Researcher: The target is a PAAR domain-containing protein from the Burkholderia cepacia complex.

Target sequence: MTTFYAVVAGDPLDSGGYVLDGGNGGTIAGDDGTRRRIAFVGQWAWCSTCESVGTIEAAPGAPANGPMRDFAHAGRIQALSNDWVRCRCERAPRIVSRYGRKWKIEAPGCDTGYTDASRGCVIRL

Starting minibinder: DFDEDFKDVKNSESYKALMDFQDKYGDFDPDKEKDLAEELKKILKDLLKEVKKVKDPKKRRRNLKMLKGMARMVSPELKEEIRKLLQ

The two are predicted to dock like this:
């Protein structure tokens, strides 16, 4: 089982910078009680290394089932820890979940970036 | 820090418009969707007015760099204007 954490607005990238904002899927309280919006794949992040705005992409091996989906925006999937940011960097930076870690998603490890919903990466509530 | 970097502008109408834009259209292709690119350009011009009011020079500079990065997607002229402000 692999633990994934929710990504929220303000979460840092490993290259410097942060997730710019989140969607309308709710908020998560951080350790200091500050509530931040849950972010989704396709939303923006700033990378300070290449000084560009990129879009959040699901990492290879991210769970397909369990994360929240925003059907108002074509079913875009909740962003998770270690998701990629497609900015101008040759190697896409990864998001470091910092402020939404109280929301955990546990799923079987996935080597291939995909898994069958009946056998694969699903949350444990 | 994200919250600290944007404290001075996050209540502005232009900042709210930018966040709404990225929520709705964040994966748009600016070369194909020219009307959205023009909308983003207008939002960024308005937000630049607010960023210019930021008193702390370090925060203002960080905000300007981010606006430049966004302007690169939609307006070489706006990107260049911001680059000059950073010199």
């Amino acid at each position: 089982m692999t633990t994934f954490y929710a990504v929220v607005a303000g979460d840092p990238l490993d290259s410097g910078g942060y997730v710019l904002d989140g969607g309308n899927g709710g908020t998560i309280a951080g350790d200091d009680g500050t509530r931040r919006r849950i972010a989704f794949v396709g939303q923006w992040a700033w990378c300070s290394t290449c000084e560009s705005v990129g879009t959040i992409e699901a990492a290879p091996g991210a769970p397909a089932n369990g994360p929240m989906r925003d059907f108002a925006h074509a079913g875009r999937i909740q962003a998770l820890s270690n998701d990629w940011v497609r900015c101008r960097c040759e190697r896409a930076p990864r998001i470091v979940s910092r402020y939404g870690r109280k929301w955990k998603i546990e799923a079987p490890g996935c080597d291939t970036g995909y898994t069958d919903a009946s056998r694969g990466c699903v949350i444990r509530l | 820090d994200f919250d600290e970097d944007f404290k001075d502008v996050k209540n502005s109408e232009s900042y709210k418009a930018l966040m709404d834009f990225q929520d709705k259209y964040g994966d748009f292709d600016p070369d194909k969707e020219k009307d959205l690119a023009e909308e983003l350009k207008k939002i960024l011009k308005d937000l630049l007015k607010e960023v210019k009011k930021v008193k702390d020079p370090k925060k203002r500079r960080r905000n300007l760099k981010m606006l430049k990065g966004m302007a690169r997607m939609v307006s070489p002229e706006l990107k260049e204007e911001i680059r000059k402000l950073l010199q």

Modeller: Every structure and outcome here comes from computational prediction, not from an assay.

Researcher: The binder's Met66 lies against the target's Leu20 and Trp46. Is the M66F variant predicted to be a stronger binder than the starting design?

Modeller: No, about equivalent. The ring keeps both partners and reaches the target's Val53, but the binder's Met73 leaves the target's Trp44, so gain and loss may cancel. The starting design stays.

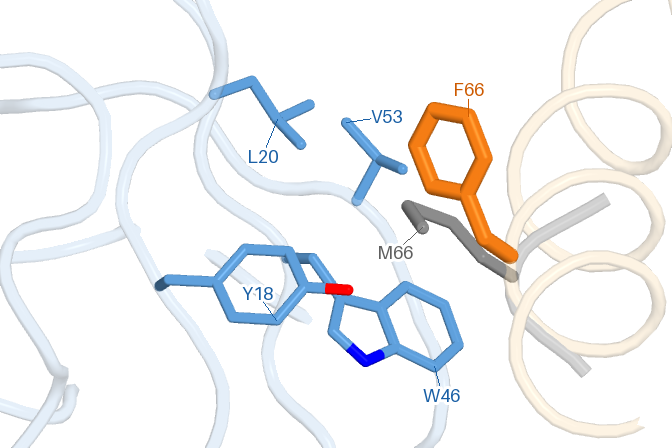
M66F beside the target's Tyr18, Leu20, Trp46 and Val53, with the old side chain gray, the new one orange and target residues blue. Throughout, dashed lines are the polar contacts of just the one model drawn; only those that persist from model to model count as bonds in the text.

Researcher: The binder's Asp5 hydrogen-bonds to the target's Tyr18. Does D5E make this a better binder in the predictions?

Modeller: No, a worse one. Glu5 only grazes Tyr18. The charge is unchanged, so the extra methylene probably carries the carboxylate out of hydrogen-bonding position. Asp5 stays.

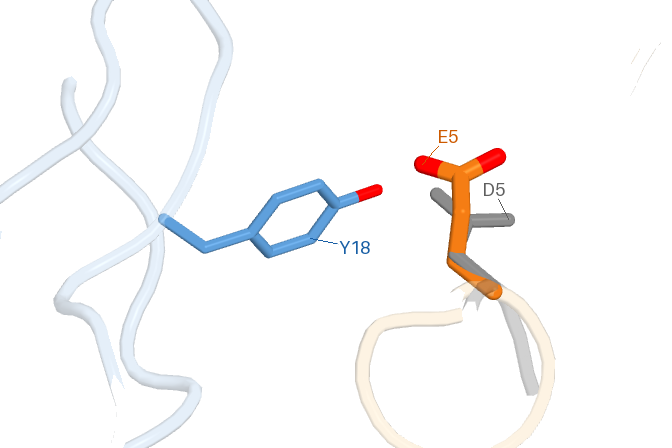
D5E beside the target's Tyr18.

Researcher: The binder's Asp3 forms a salt bridge with the target's Arg36, while its Gln22 rests on the target's Trp44 and hydrogen-bonds to that residue's backbone. True or false: D3Q+Q22V is predicted to bind less tightly than the starting design.

Modeller: True, far less tightly. There is no reliable pose to read contacts from. Glutamine lacks the charge for a salt bridge and valine's side chain cannot hydrogen-bond, so either could be responsible. Neither is kept.

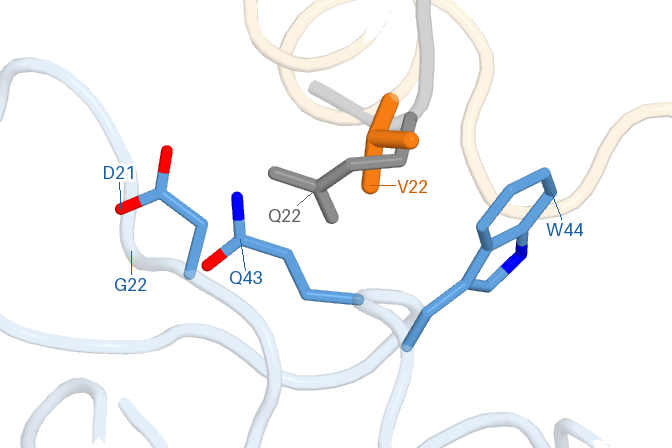
Q22V near the target's Asp21, Gly22, Gln43 and Trp44.

Researcher: The binder's Phe21 sits against the target's Trp44, and its loop residue Gly26 makes a backbone hydrogen bond to that tryptophan. Is the interaction likely to be reinforced by F21Y+G26Y?

Modeller: No, it is likely undermined, and badly. Tyr21 still meets Trp44, but Tyr26 loses the hydrogen bond and lies against the target's Gly42 and Arg76. The loop may not tolerate a bulky ring, though the added hydroxyl at position 21 could also hurt. Both are dropped.

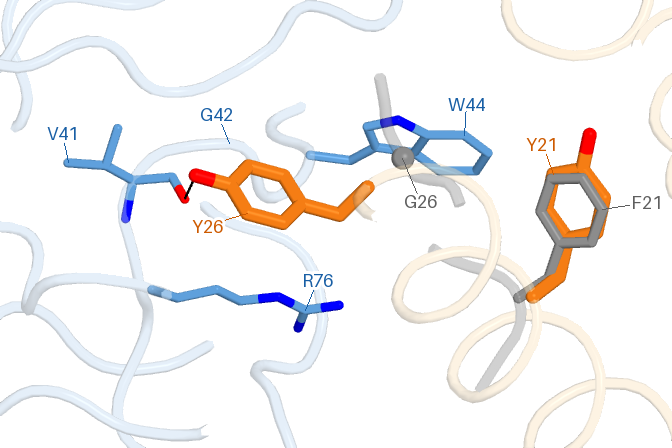
G26Y and F21Y near the target's Val41, Gly42, Trp44 and Arg76, with the old binder laid onto the new pose.

Researcher: The binder's Phe6 contacts the target's Tyr18, and its Tyr15 just brushes the target's Leu20. Would F6Y+Y15Q strengthen the modelled grip?

Modeller: No, it weakens it greatly, and the binder's placement becomes uncertain. Both substitutions add polarity near a hydrophobic patch, which might disturb the interface or the binder's own fold. We keep the starting design.

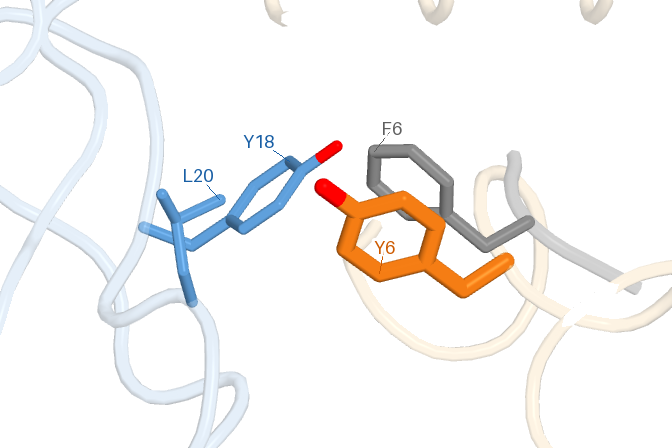
F6Y near the target's Tyr18 and Leu20.

Researcher: In the first helix, the binder's Phe2 covers the target's Gly10, Tyr18 and Leu20. In the second, Gln22 holds the target's Trp44 by packing and a hydrogen bond. Is F2Y+Q22N predicted to be a stronger binder?

Modeller: Yes, stronger. Tyr2 keeps the ring's contacts and adds a hydrogen bond to the target's Asp21. The shorter Asn22 still rests on Trp44 and bonds to the backbones of both Asp21 and Trp44. Each seems to add polar anchoring without sacrificing packing, though the credit cannot be divided. This becomes the best design so far.

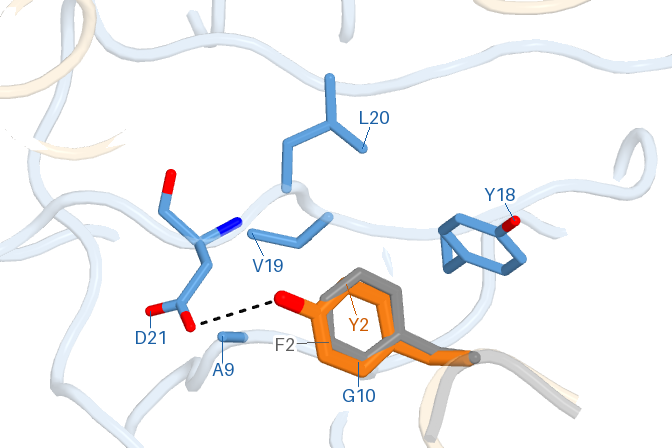
F2Y among the target's Gly10, Tyr18, Leu20 and Asp21.

Researcher: The binder's Tyr2 now spans the target's Gly10, Tyr18, Leu20 and Asp21. Does Y2I make it a better binder computationally?

Modeller: No, a much worse one. Ile2 reaches only Tyr18 and Leu20. Nearby, the binder's Asp3 loses its salt bridge, and its Phe6 loses its packing. A broad, flat ring probably seats this whole helix in a way a branched side chain cannot. Tyr2 stays.

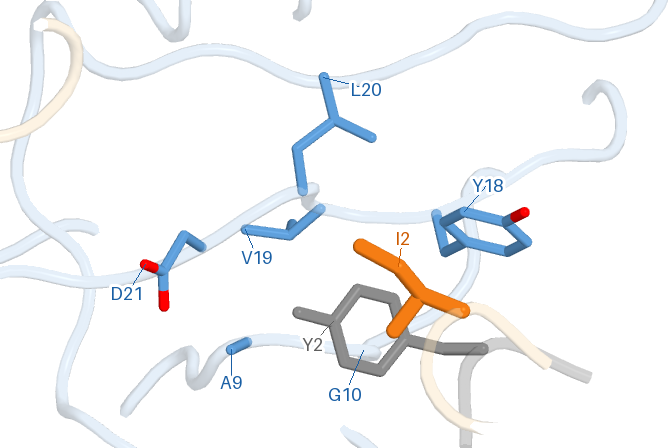
Y2I among the target's Gly10, Tyr18, Leu20 and Asp21.

Researcher: The binder's Lys24 makes only glancing contact with the target's His73. True or false: K24Q is expected to bind less tightly than the best design so far.

Modeller: False; predicted binding is roughly equal. Gln24 has no lasting target contact, which suggests this side chain contributes little. The binder's Tyr2 also loses its hydrogen bond to the target's Asp21 at no evident cost. Lys24 remains.

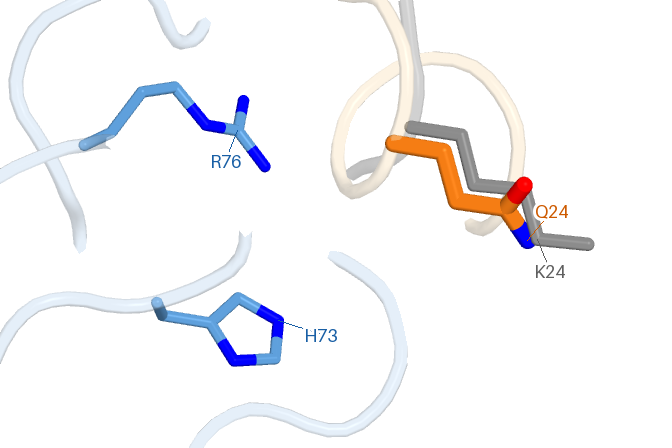
K24Q near the target's His73 and Arg76.

Researcher: The binder's Asp23 lies along the target's Gly22, Gly23 and Asn24, hydrogen-bonds to Asn24 and Gln43, and forms a salt bridge with Arg76, close to the like-charged Asp70. The binder's Met66 now touches the target's Tyr18 and Trp46. Is the interaction likely to be reinforced by D23V+M66Y?

Modeller: No, likely undermined by a wide margin. Val23 retains only a backbone hydrogen bond to Arg76. Tyr66 keeps methionine's partners and hydrogen-bonds to Tyr18, while the binder's Asp5 stops packing there. Valine's branching may suit this helix poorly, or the new hydroxyl may disturb the Tyr18 patch. Neither is carried forward.

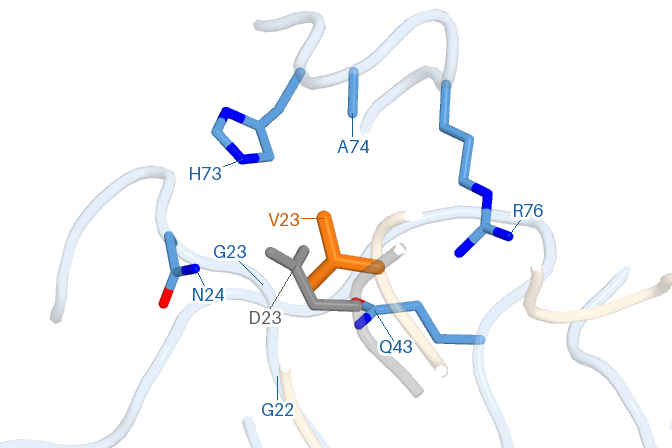
D23V near the target's Gly22, Gly23, Asn24, Gln43 and Arg76.

Researcher: The binder's Asn22 bonds to the backbones of the target's Asp21 and Trp44. Would N22M strengthen the predicted grip?

Modeller: No, it weakens it. Met22 packs against the target's Leu20, Asp21 and Trp44, but the hydrogen bonds are gone. Covering backbone polar groups without giving them a partner probably costs more than the packing returns. Asn22 stays.

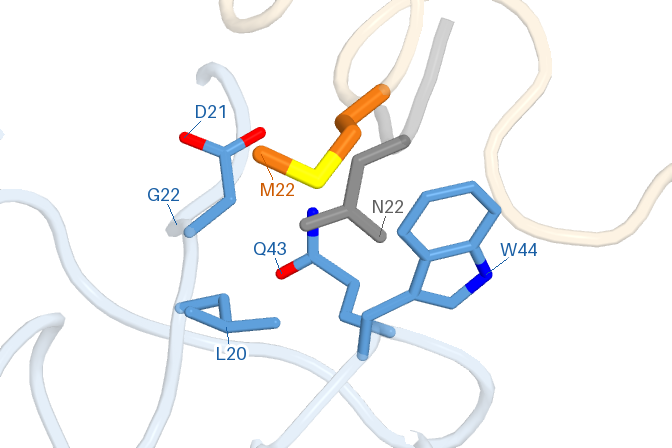
N22M near the target's Leu20, Asp21 and Trp44.

Researcher: The binder's Leu18 touches the target's Trp44, and its Asp27 sits on the target's Gly42 with a hydrogen bond between their backbones. Is L18K+D27N predicted to be a stronger binder?

Modeller: No, weaker. Lys18 stays on Trp44 and gains a salt bridge with the target's Asp21, but the binder's Tyr2 loses contact with that aspartate. Asn27 touches Gly42 without the backbone bond. The new ion pair may not repay those losses, and both substitutions are dropped.

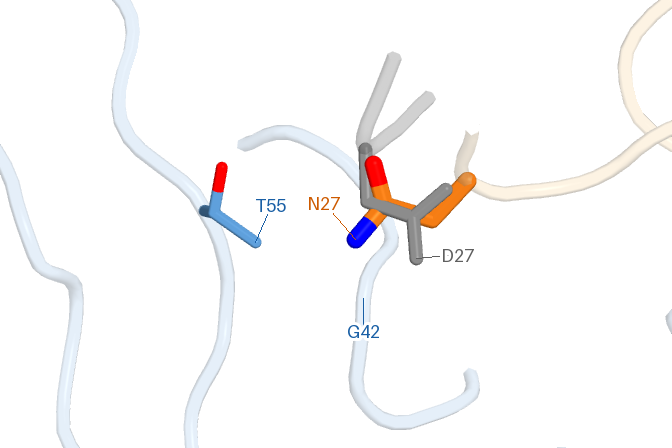
D27N near the target's Gly42 and Thr55.

Researcher: The binder's Asp23 still has its hydrogen bonds and its salt bridge to the target's Arg76, with the target's Asp70 nearby. Does D23A make this a better binder in the predictions?

Modeller: Yes, it does. Ala23 fits against the target's Gly22 and keeps the backbone bond to Arg76. The binder's Lys24 adds another backbone bond to that arginine, and its Asp27 takes over the salt bridge. A small, helix-friendly residue probably removes repulsion from Asp70 while leaving Arg76 well partnered. Valine removed the charge too, but it is bulkier and came with M66Y. D23A joins the best design so far.

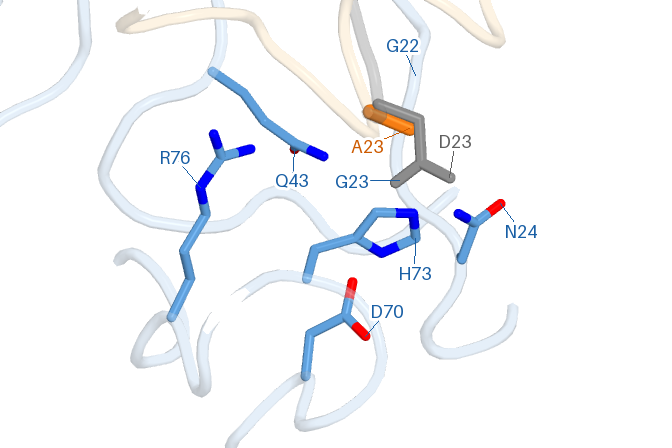
D23A near the target's Gly22, Asn24, Gln43, Asp70 and Arg76.

Researcher: The binder's Met19 stretches across the target's Asp21, Gly22 and Arg37. True or false: M19H is predicted to bind less tightly.

Modeller: True, much less tightly. His19 hydrogen-bonds to Asp21 and Arg37, but it leaves Gly22, and the binder's Asn22 loses its bond to Asp21's backbone. The rigid ring may upset a fit that flexible methionine allows, though the contacts hardly explain so large a drop. Met19 stays.

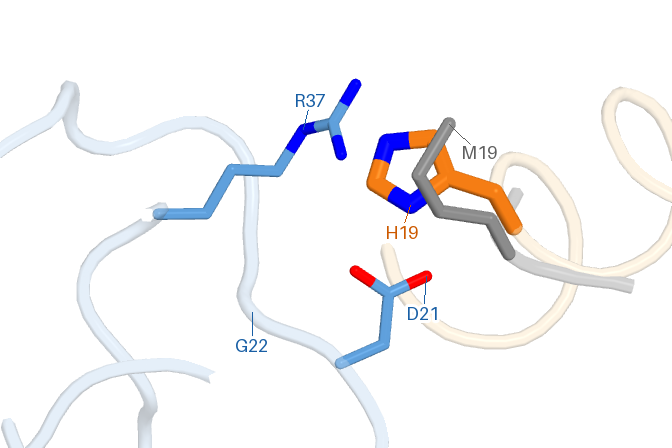
M19H near the target's Asp21, Gly22 and Arg37.

Researcher: The binder's Gly26 meets the target's Trp44 through a backbone hydrogen bond. Is the interaction likely to be reinforced by G26A?

Modeller: No, likely left as is. Ala26 keeps that bond and packs against the target's Gln43 and Trp44, while the binder's Asp27 loses its backbone bond to the target's Gly42. A methyl group seems to fit without net benefit, so Gly26 remains.

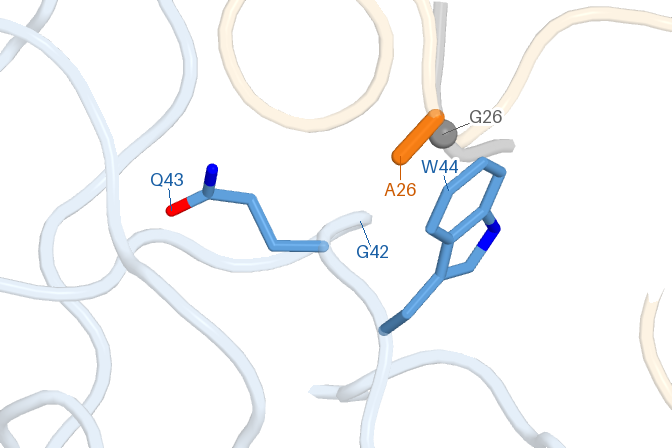
G26A near the target's Gly42, Gln43 and Trp44.

Researcher: In the best design so far, the binder's Met66 lies against the target's Tyr18 and Trp46. Would M66F strengthen the modelled grip in this setting?

Modeller: Yes, it strengthens it. Phe66 settles against the target's Leu20, Trp46 and Val53, and the binder's Asp5 regains its packing on Tyr18. The ring plausibly fills this hydrophobic patch better. It reached the same residues in the starting design without benefit, so its value seems to depend on the substitutions adopted since. It is carried forward.

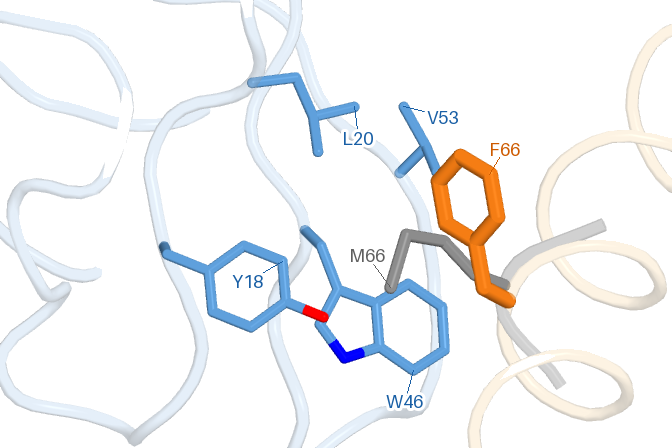
M66F beside the target's Tyr18, Leu20, Trp46 and Val53.

Researcher: The binder's Asp3 pairs with the target's Arg36. Is the D3K variant predicted to be a stronger binder?

Modeller: No, weaker. Lys3 still touches Arg36, but attraction gives way to neighboring positive charges, which is the likely cause. The binder's Tyr2 also slips off the target's Leu20. Asp3 stays.

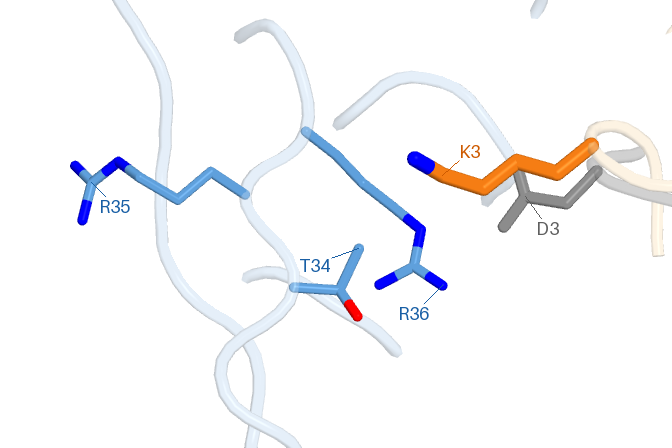
D3K near the target's Thr34, Arg35 and Arg36.

Researcher: The binder's Asp5 packs against and hydrogen-bonds to the target's Tyr18, and its Gly26 has the backbone bond to the target's Trp44. Does D5E+G26D make this a better binder computationally?

Modeller: No, a worse one. Glu5 touches Tyr18 without the hydrogen bond. Asp26 forms a salt bridge with the target's Arg76, but the loop loses its backbone bonds to the target's Trp44 and Gly42. D5E alone was unfavorable earlier, so the cost of G26D is unclear. Neither is kept.

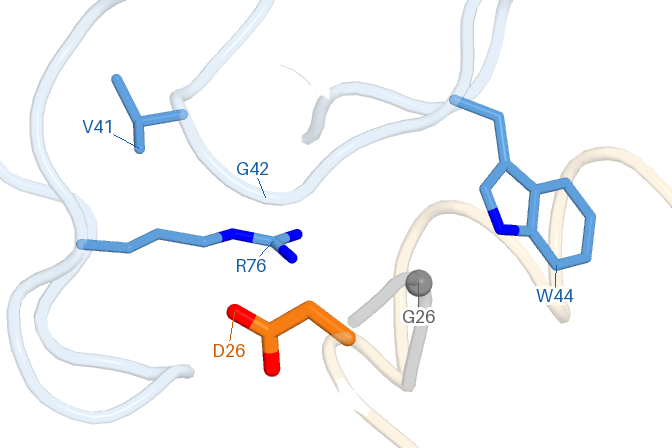
G26D near the target's Val41, Gly42, Trp44 and Arg76.

Researcher: The binder's Phe6 rests on the target's Tyr18, and its Phe66 on the target's Leu20, Trp46 and Val53. True or false: F6M+F66I is predicted to bind less tightly.

Modeller: True, less tightly. Met6 only skims Tyr18 and Leu20, while Ile66 touches Tyr18 and Trp46 but misses Leu20 and Val53. The lost ring surface probably matters, although the two effects cannot be separated. Both phenylalanines stay.

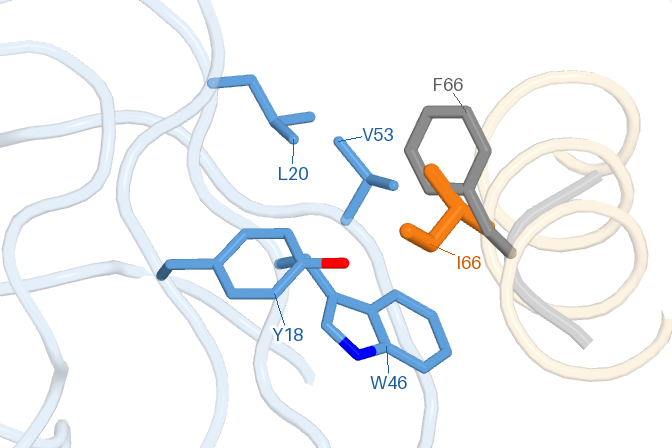
F66I near the target's Tyr18, Leu20, Trp46 and Val53.

Researcher: Which design comes out best overall?

Modeller: The one carrying F2Y+Q22N+D23A+M66F. It has a confidently modelled interface and is predicted to bind far better than the starting design.

Final sequence: DYDEDFKDVKNSESYKALMDFNAKYGDFDPDKEKDLAEELKKILKDLLKEVKKVKDPKKRRRNLKFLKGMARMVSPELKEEIRKLLQ

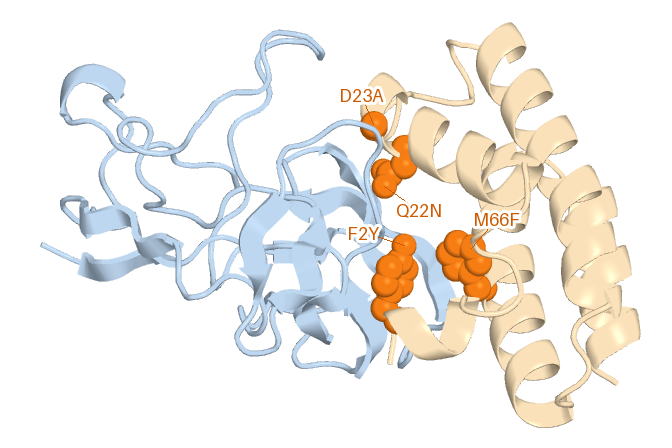
The final complex, with the target pale blue, the binder pale orange and the side chains that differ from the start as orange spheres.

Researcher: What does this target want from a binder?

Modeller: The predictions favor aromatic rings over the target's Tyr18, Leu20, Trp46 and Val53: tyrosine at binder position 2 and phenylalanine at 66 and probably 6. The target's Trp44 is surrounded by the binder's Leu18, Phe21, Leu40 and Met70, with Asn22 supplying a short amide for backbone hydrogen bonds.

They also favor aspartate at binder position 3 for the target's Arg36 and at 5 for its Tyr18, flexible methionine at 19, alanine at 23, and glycine or alanine at 26. The binder's Asp27 pairs with the target's Arg76, and its Lys65, never varied, with Glu51.

They disfavor replacing the ring at binder position 2 with a branched chain, a positive charge at 3, a longer acid at 5, histidine at 19 and a nonpolar side chain at 22. Larger residues at 26 are suspect, though they appeared only in pairs. Throughout, a new hydrogen bond or salt bridge is a poor predicted trade when it displaces existing packing or backbone bonds.